# Fitting a nanobody to penicillin-binding protein 2B

A surface that mixes aromatic rings with acidic and amide groups poses a double problem. A binder must shield the nonpolar parts from water while supplying hydrogen-bond partners for the polar groups it buries. This site on penicillin-binding protein 2B from *Lactobacillus helveticus* spreads that mixture over a helix and the neighbouring strands and loops. All structures and outcomes here are predictions from a structural model, plausible but untested by experiment.

Target sequence: MTVAQASAKAKKIGLNLVKIGEKDKITAQGIKSGEKLESGDKIFVYTSGKINCPDMKGWSFNDLHQFSDVSGVKLSIKGTETVASQSVAKGTELKSGEKIKVNLKE

Starting nanobody: QVQLQESGGGLVQAGGSLRLSCAGSGRTSSIRVMAWFRQAPGKEREFVSSIHLPSGTTVYRDSVKGRFTIARDNAANAVYLQMNSLKPEDTAVYYCAAFSRSGREPYWGQGTQVTVSS

The two are predicted to dock like this:
């Protein structure tokens, strides 16, 4: 399944697809079989290739874990609610083993 | 409505170990992340570790990585925090927290005291 196909399906049911990687074919996803979804939920998919740091503002703990799971990128977390700032600017290429510090709202 | 109960806190000498447990009850089916936070007197509450229940993926505060392990209890709806090589600076009240997918309805336990003597 390509990102375009998955995005079209997600849009029809009110979900937000987040692409991680530079390719078109999805090779991993953050949602497990049987997981209940709600309108507005983010679905993380991995397509391989280099990873550019996403815009993480507003992400929850669940979103952060999905991202880490599909991408292999490590996180350092401060705070308790949703992401307010991130140590690596969006669009910056992430290297293997790189850690991103995220500050969540309190 | 989720209720969390911590246990396992206490007094231990530096270098020692403790295991904290957090049992969840109530409507736990919406919970996706469980985490431990801690707060020492006069300090801000700080993140310690979290586990993503669907995937098992974990995150650790740098200062505890390699010493603390968060894991899911085999009984489900529960997590524990194995704390090894404890230091006086780990002294704090430890809180269990549970987060739904959105993170907008965090649930908190009442906390358990951990005291590490030098």
């Amino acid at each position: 399944m390509t990102v375009a196909q998955a995005s079209a399906k997600a849009k029809k049911i009110g979900l937000n697809l987040v692409k991680i990687g530079e390719k078109d074919k999805i090779t991993a996803q953050g949602i497990k079989s049987g997981e209940k979804l709600e309108s507005g939920d983010k679905i993380f998919v991995y397509t391989s290739g280099k990873i550019n740091c996403p815009d993480m503002k507003g992400w929850s703990f669940n979103d952060l874990h999905q991202f880490s799971d599909v991408s292999g990128v490590k996180l350092s977390i401060k705070g308790t609610e949703t992401v307010a700032s991130q140590s690596v600017a969006k669009g910056t290429e992430l290297k293997s083993g790189e850690k991103i510090k995220v500050n969540l709202k309190e | 409505q989720v209720q969390l109960q911590e246990s396992g806190g206490g007094l231990v000498q530096a270098g020692g170990s403790l295991r904290l447990s957090c049992a969840g009850s109530g409507r736990t089916s919406s919970i996706r992340v469980m985490a431990w936070f801690r707060q020492a007197p006069g300090k801000e509450r700080e993140f310690v570790s979290s586990i993503h229940l669907p995937s098992g993926t974990t995150v650790y505060r740098d200062s505890v990585k390699g010493r603390f392990t968060i894991a899911r209890d085999n009984a489900a709806n529960a997590v524990y925090l194995q704390m090894n090589s404890l230091k006086p600076e780990d002294t704090a009240v430890y809180y269990c927290a549970a987060f739904s997918r959105s993170g907008r309805e965090p649930y908190w336990g009442q906390g358990t005291q951990v005291t590490v003597s030098s």

Numbering is sequential along each chain and follows no antibody scheme.

In the starting model, binder Val33, Phe37, Phe47 and Phe99 gather around Phe61 of the target helix. Binder Ser50 and His52 hydrogen-bond to His65 and Asn62 of that helix, respectively. Binder Arg32 and Arg101 both pair with Glu35 in a target loop. The interface thus uses the framework as well as the three binding loops, CDR1, CDR2 and CDR3.

## 1. Gly103 to Arg

The predicted affinity conferred by Gly103 to Arg trails that of the starting design. This CDR3 glycine only grazes target Ser60, and arginine finds no lasting partner. Elsewhere, the backbone of binder Pro54 gains a hydrogen bond to target Lys32, while binder Arg32 loses contact with target Asn62. These shifts do not clearly explain the decline. Glycine stays.

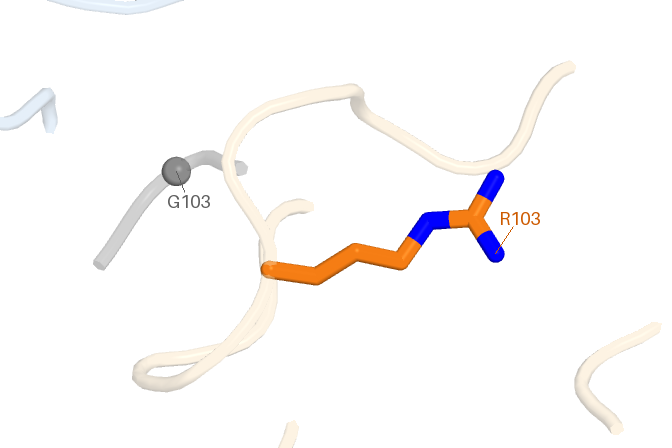
Gly103 to Arg, with the old binder laid onto the new pose, the old side chain gray and the new one orange; target residues, blue in other close-ups, are too distant to appear. Throughout, dashed lines are the polar contacts of just the one model drawn; some don't hold up in repeat predictions, and the text doesn't count them.

## 2. Ser55 to Glu

The Ser55 to Glu variant, modelled with the target, is seemingly a far weaker binder. The CDR2 serine lies at the fringe of target Lys32 and Asp69. Glutamate may bring its negative charge too near the aspartate, but the candidate cannot be placed reliably, so this is conjecture. The starting design stands.

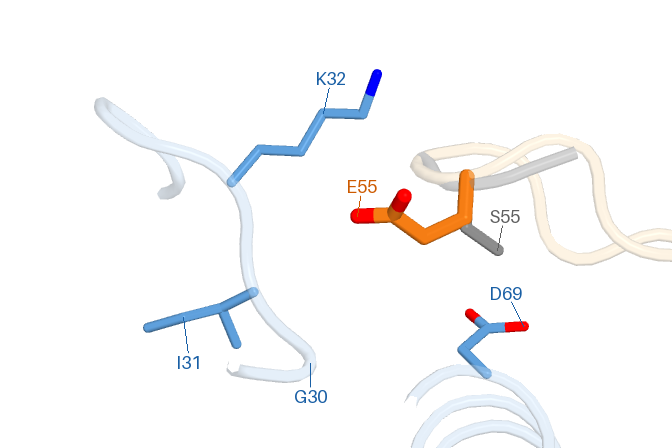
Ser55 to Glu, with target Gly30, Ile31, Lys32 and Asp69.

## 3. Thr57 to Tyr and Ser100 to Asp

Together, Thr57 to Tyr and Ser100 to Asp make predicted binding much weaker. The backbone of Thr57, in CDR2, hydrogen-bonds to target His65, whereas Ser100, in CDR3, has no stable partner. The candidate yields no dependable complex, and the effects of added bulk and added charge cannot be separated. Neither substitution is kept.

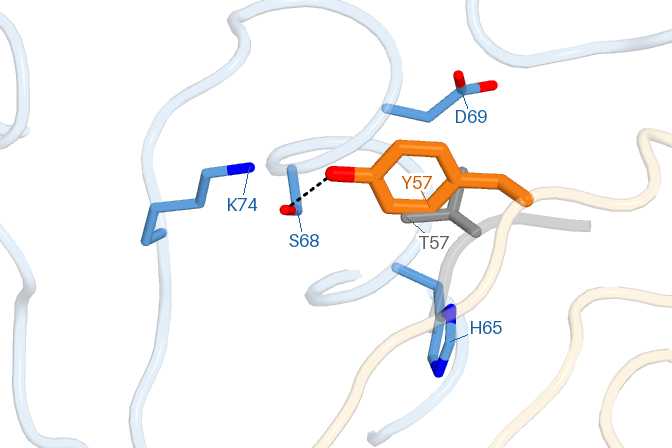
Thr57 to Tyr, with target His65, Ser68, Asp69 and Lys74.

## 4. Val59 to Thr

In silico, Val59 to Thr should lower affinity sharply. This CDR2 valine rests against target His65 and Ile77. Threonine has nearly the same shape but replaces a methyl group with a hydroxyl, which is costly to bury without a partner. That penalty is a plausible cause, although the candidate's binding geometry is uncertain. Valine remains.

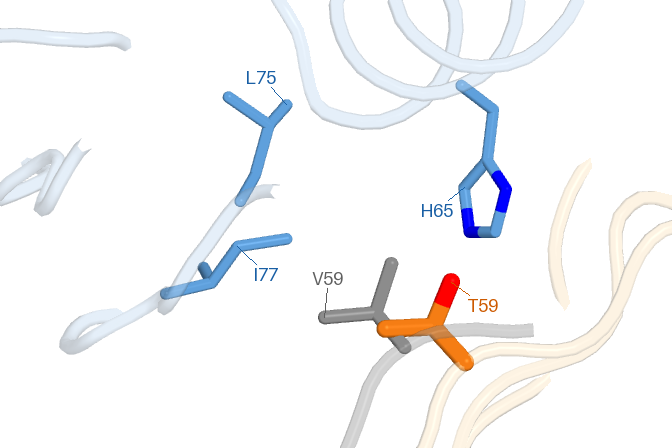
Val59 to Thr, with target His65, Leu75 and Ile77.

## 5. Arg32 to Thr and Ser102 to Asn

The computed affinity conferred by Arg32 to Thr with Ser102 to Asn exceeds that of the starting design. In CDR1, position 32 gives up its salt bridge to target Glu35 and now hydrogen-bonds to target Asn62, which it previously only leaned against. Binder Arg101 still pairs with Glu35 and adds contact with target Leu37. In CDR3, Asn102 skims target Ser60 and Thr82 just as serine did.

The contacts point toward position 32, but neither substitution is tested alone. Both are carried forward in the best design so far.

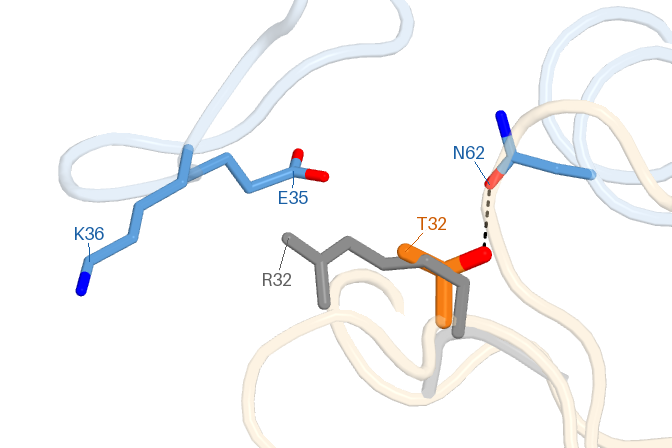
Arg32 to Thr, with target Glu35, Lys36 and Asn62.

## 6. Ser50 to Met and Ser55 to Ile

Modelled with the target, the variant carrying Ser50 to Met and Ser55 to Ile appears to bind far more weakly than the best design so far. Both serines are in CDR2, where Ser50 hydrogen-bonds to target His65 and Ser55 borders target Lys32 and Asp69. Larger nonpolar side chains may crowd these positions while removing useful hydroxyls, though no trustworthy complex emerges to confirm it. Both serines stay.

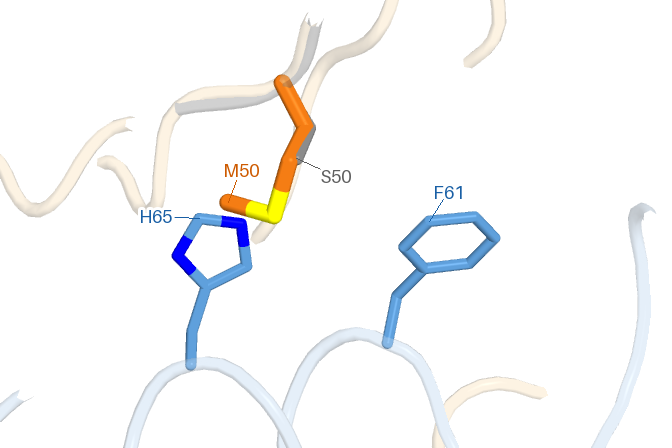
Ser50 to Met, laid onto the earlier design's pose, with target Phe61 and His65.

## 7. Thr57 to Tyr and Gly103 to Ser

Thr57 to Tyr with Gly103 to Ser is predicted to make binding much weaker. In the best design so far, Thr57 hydrogen-bonds to target Asp69 and, through its backbone, to target His65. Tyrosine loses both bonds and lies against target Ser68 instead. Ser103 has no persistent contact, and binder Glu105 comes near the like charge of target Glu81. Lost bonds and repulsion may both contribute, and the pair is discarded.

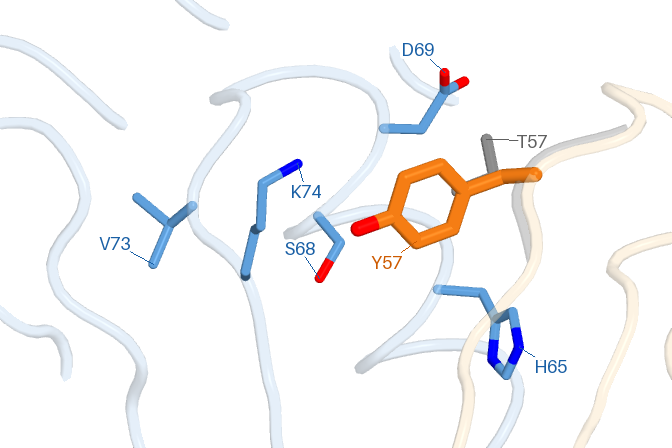
Thr57 to Tyr, with target His65, Ser68, Asp69, Val73 and Lys74.

## 8. Thr57 to Tyr and Arg101 to His

In silico, Thr57 to Tyr with Arg101 to His should greatly lower affinity. From CDR3, Arg101 forms salt bridges with target Glu35 and Asp41 and contacts target Leu37, Ser60 and Asn62. Histidine is shorter and mostly neutral, so it probably cannot serve this acidic patch as well. However, the candidate's placement is unreliable, and replacing Thr57 could itself account for the loss. Neither change is kept.

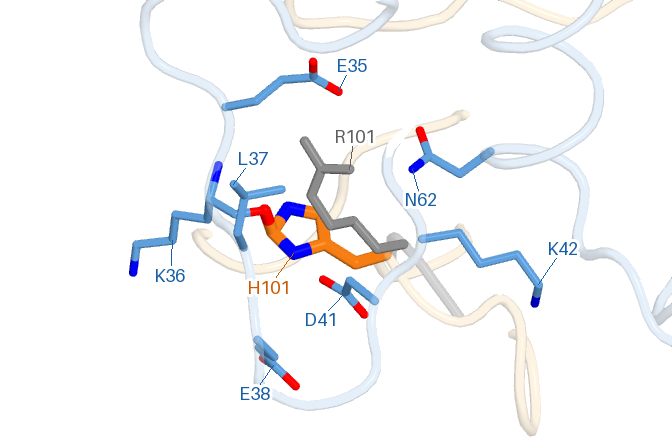
Arg101 to His, with target residues including Glu35, Leu37, Asp41 and Asn62.

## 9. His52 to Tyr and Pro54 to Gln

The predicted affinity conferred by His52 to Tyr with Pro54 to Gln exceeds that of the best design so far. Both lie in CDR2. Tyr52 trades histidine's hydrogen bond to target Asn62 for one to the backbone of target Gly30, and it lies along target His65, Gln66 and Asp69. Where proline touched target Glu35, Gln54 contacts target Ile31 and Lys32 and hydrogen-bonds to the target backbone at Gly30 and Lys32.

Binder Ser55 and Asn102 also gain hydrogen bonds, to target Asp69 and Glu38 respectively. Losses include the backbone bond from binder Thr57 to target His65 and the salt bridge from binder Arg101 to target Asp41. Loops often leave backbone groups available, and reaching them with longer polar side chains apparently outweighs these costs. Both substitutions are carried forward.

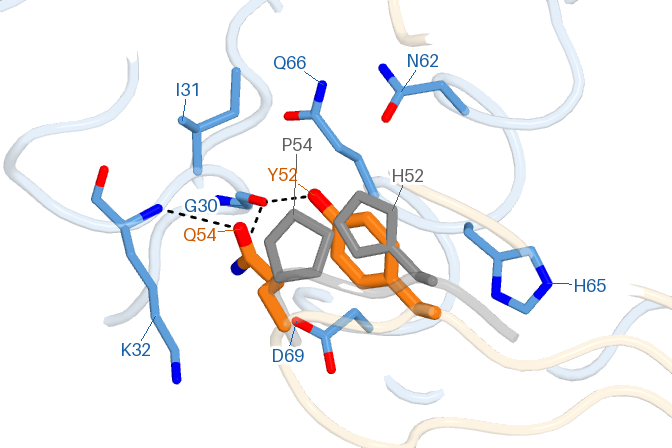
His52 to Tyr and Pro54 to Gln, with target Gly30, Ile31, Lys32, Asn62, His65, Gln66 and Asp69.

## 10. Thr32 to Ile

The Thr32 to Ile variant, modelled in the complex, is seemingly a weaker binder. Isoleucine still touches target Asn62 but has no hydroxyl to bond with it. A new bond from the backbone of binder Ser100 to Asn62 appears insufficient compensation. This single substitution suggests that the threonine hydroxyl matters, and Thr32 stays.

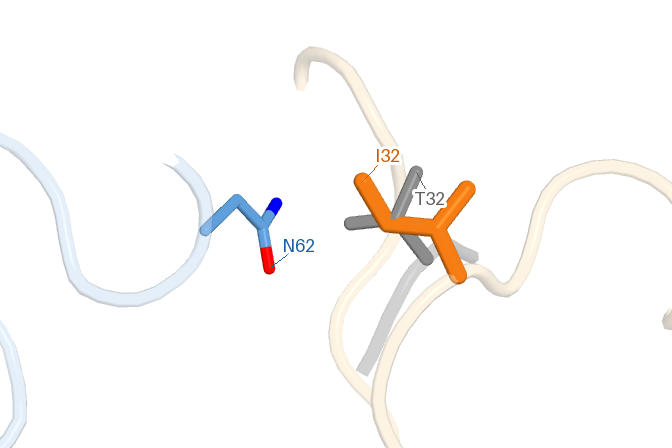
Thr32 to Ile, with target Asn62.

## 11. Val33 to Leu and Ser50 to Ile

Val33 to Leu with Ser50 to Ile makes computed binding far weaker. Val33, in CDR1, fits against target Phe61 and His65, and Ser50 both touches and hydrogen-bonds to that histidine. Enlarging both side chains may overfill the space beside the helix, although the model settles on no reliable arrangement. The pair is discarded.

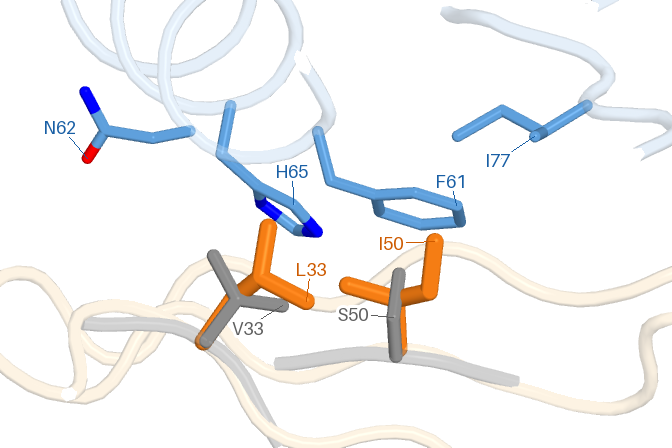
Val33 to Leu and Ser50 to Ile, laid onto the earlier design's pose, with target Phe61, Asn62, His65 and Ile77.

## 12. Val33 to Thr and Tyr52 to Asn

In silico, Val33 to Thr with Tyr52 to Asn should lower affinity steeply. Threonine puts a hydroxyl where valine meets target Phe61 and His65. Asparagine lacks the ring that covers the target helix and is probably too short to reach target Gly30. Either change could be responsible, and the candidate's contacts cannot be assigned with confidence. Val33 and Tyr52 remain.

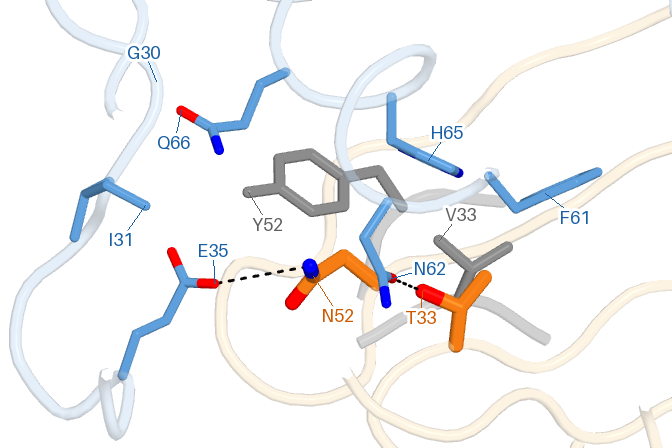
Val33 to Thr and Tyr52 to Asn, with target residues including Gly30, Phe61, Asn62, His65 and Gln66.

## 13. Phe99 to Tyr

The expected affinity conferred by Phe99 to Tyr exceeds that of the best design so far. This CDR3 ring keeps its contact with target Phe61 and now also meets target Thr80, hydrogen-bonding to its backbone. Binder Arg104 gains contact with target Thr82. The added hydroxyl likely helps because it finds a partner while the aromatic contact is preserved. Tyr99 is carried forward.

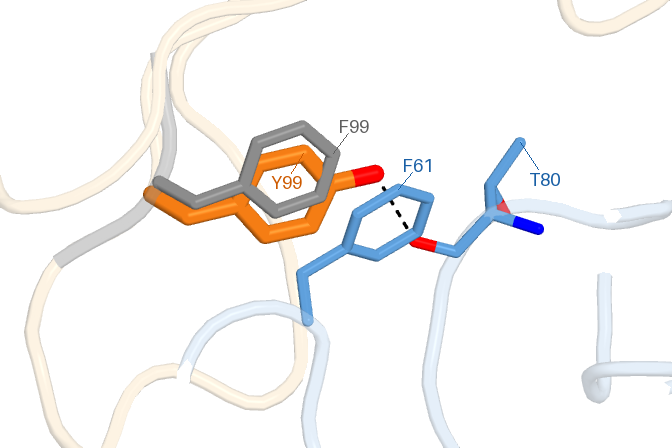
Phe99 to Tyr, with target Phe61 and Thr80.

## 14. Thr32 to Lys and Gln54 to Ser

The modelled variant with Thr32 to Lys and Gln54 to Ser seems a much weaker binder. Lys32 abandons the hydrogen bond to target Asn62 and pairs with target Glu35. Binder Arg101 loses its own bridge to Glu35 and bonds to the backbone of target Lys36, so one salt bridge merely replaces another. Ser54 still touches target Lys32 but lacks glutamine's bonds to the loop backbone. Both changes plausibly contribute, and neither is kept.

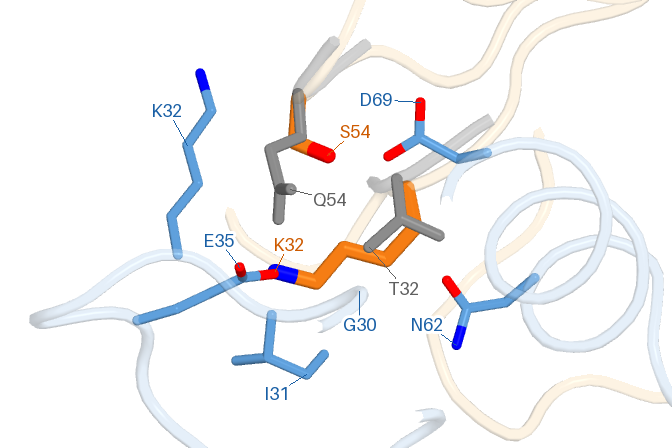
Thr32 to Lys and Gln54 to Ser, with target Gly30, Ile31, Lys32, Glu35, Asn62 and Asp69.

## 15. Tyr52 to His

Tyr52 to His makes predicted binding weaker. Histidine recovers its bond to target Asn62, and binder Thr57 its backbone bond to target His65, but position 52 no longer reaches target Gly30, Gln66 or Asp69. Binder Gln54 also loses its hold on target Gly30 and Ile31. This reversion isolates a benefit of tyrosine, which may partly lie in positioning Gln54. Tyr52 stays.

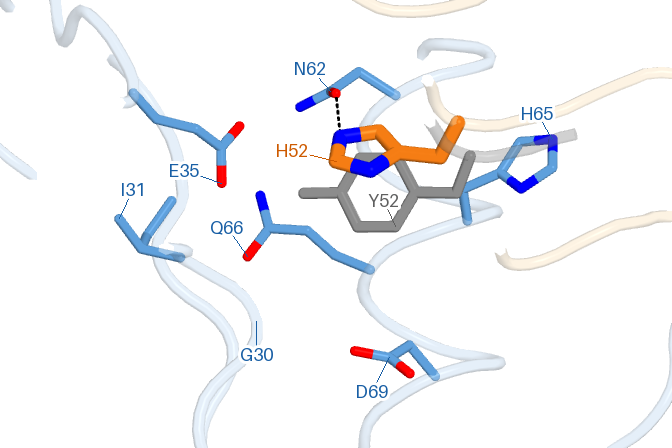
Tyr52 to His, with target residues including Gly30, Asn62, His65, Gln66 and Asp69.

## 16. Tyr99 to Ser

In silico, Tyr99 to Ser should lower affinity by a wide margin. Serine retains a hydroxyl but probably can neither cover target Phe61 nor reach the backbone of target Thr80. No credible complex is available to check this reading. Tyrosine remains.

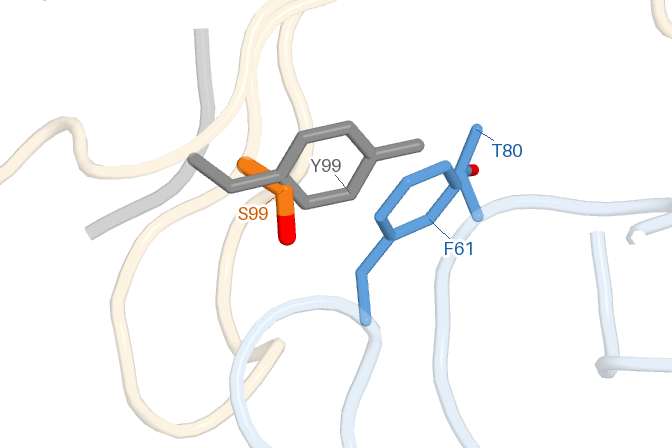
Tyr99 to Ser, with target Phe61 and Thr80.

## 17. Tyr99 to Asn

The predicted affinity conferred by Tyr99 to Asn falls far behind that of the best design so far. Asparagine still touches target Phe61 but loses both the contact and the hydrogen bond with target Thr80. Binder Arg104 also loses a salt bridge to target Glu81 and approaches the like charge of target Lys105. Taken together, the variants at position 99 suggest that the ring provides the fit and its hydroxyl adds to it. Tyr99 is retained.

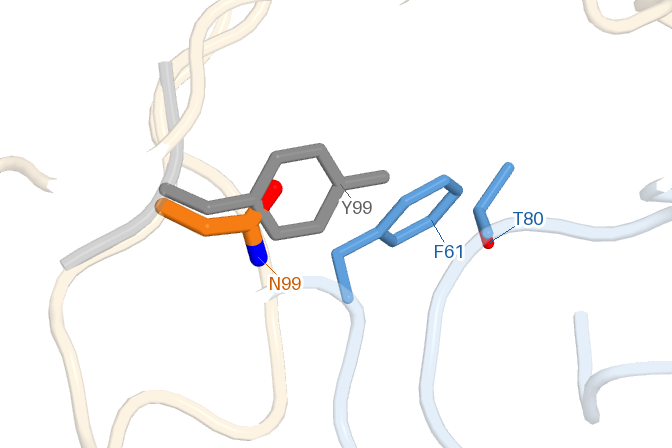
Tyr99 to Asn, with target Phe61 and Thr80.

## The resulting design

Candidate 13 is the best overall and is predicted to bind far more strongly than the starting nanobody. It carries Arg32 to Thr, His52 to Tyr, Pro54 to Gln, Phe99 to Tyr and Ser102 to Asn.

Final sequence: QVQLQESGGGLVQAGGSLRLSCAGSGRTSSITVMAWFRQAPGKEREFVSSIYLQSGTTVYRDSVKGRFTIARDNAANAVYLQMNSLKPEDTAVYYCAAYSRNGREPYWGQGTQVTVSS

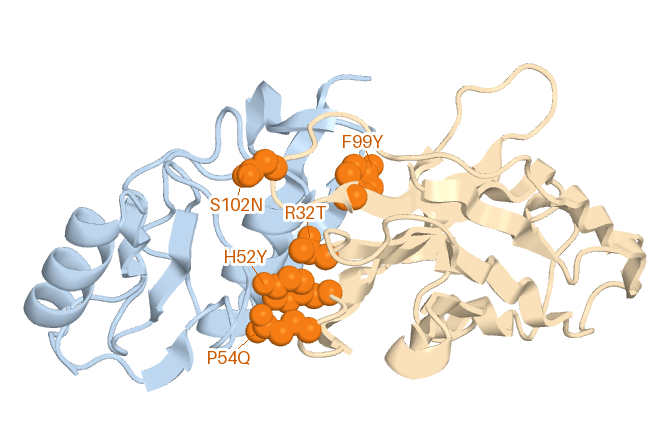
The whole final complex, with the target pale blue, the binder pale orange and the side chains that differ from the start as orange spheres.

## What this target asks of a binder

The predictions favor a snug nonpolar centre, with binder Val33, Phe37, Phe47 and Val59 covering the patch formed by target Phe61, His65 and Ile77. Beside it they favor tyrosines at binder positions 52 and 99, each combining ring contact with a hydrogen bond to the target backbone. Single substitutions support both tyrosines.

Along the target helix, the favored design uses small hydroxyl-bearing residues: binder Thr32 for Asn62, Ser50 for His65, and Ser55 and Thr57 for Asp69. In the target loops, Glu35 pairs with binder Arg101, the backbone of Gly30 and Lys32 with binder Gln54, and Asp41 with binder Asn102. Binder positions 50, 54, 101 and 102 change only alongside others, so their individual preferences are less certain.

The predictions argue against a polar replacement for binder Val59, glutamate at 55, isoleucine at 32, arginine at 103 and small side chains at 99. With the caution due to paired substitutions, they also discourage bulk at 50, tyrosine at 57, and a positive charge at 32 that vies with Arg101 for the same target glutamate.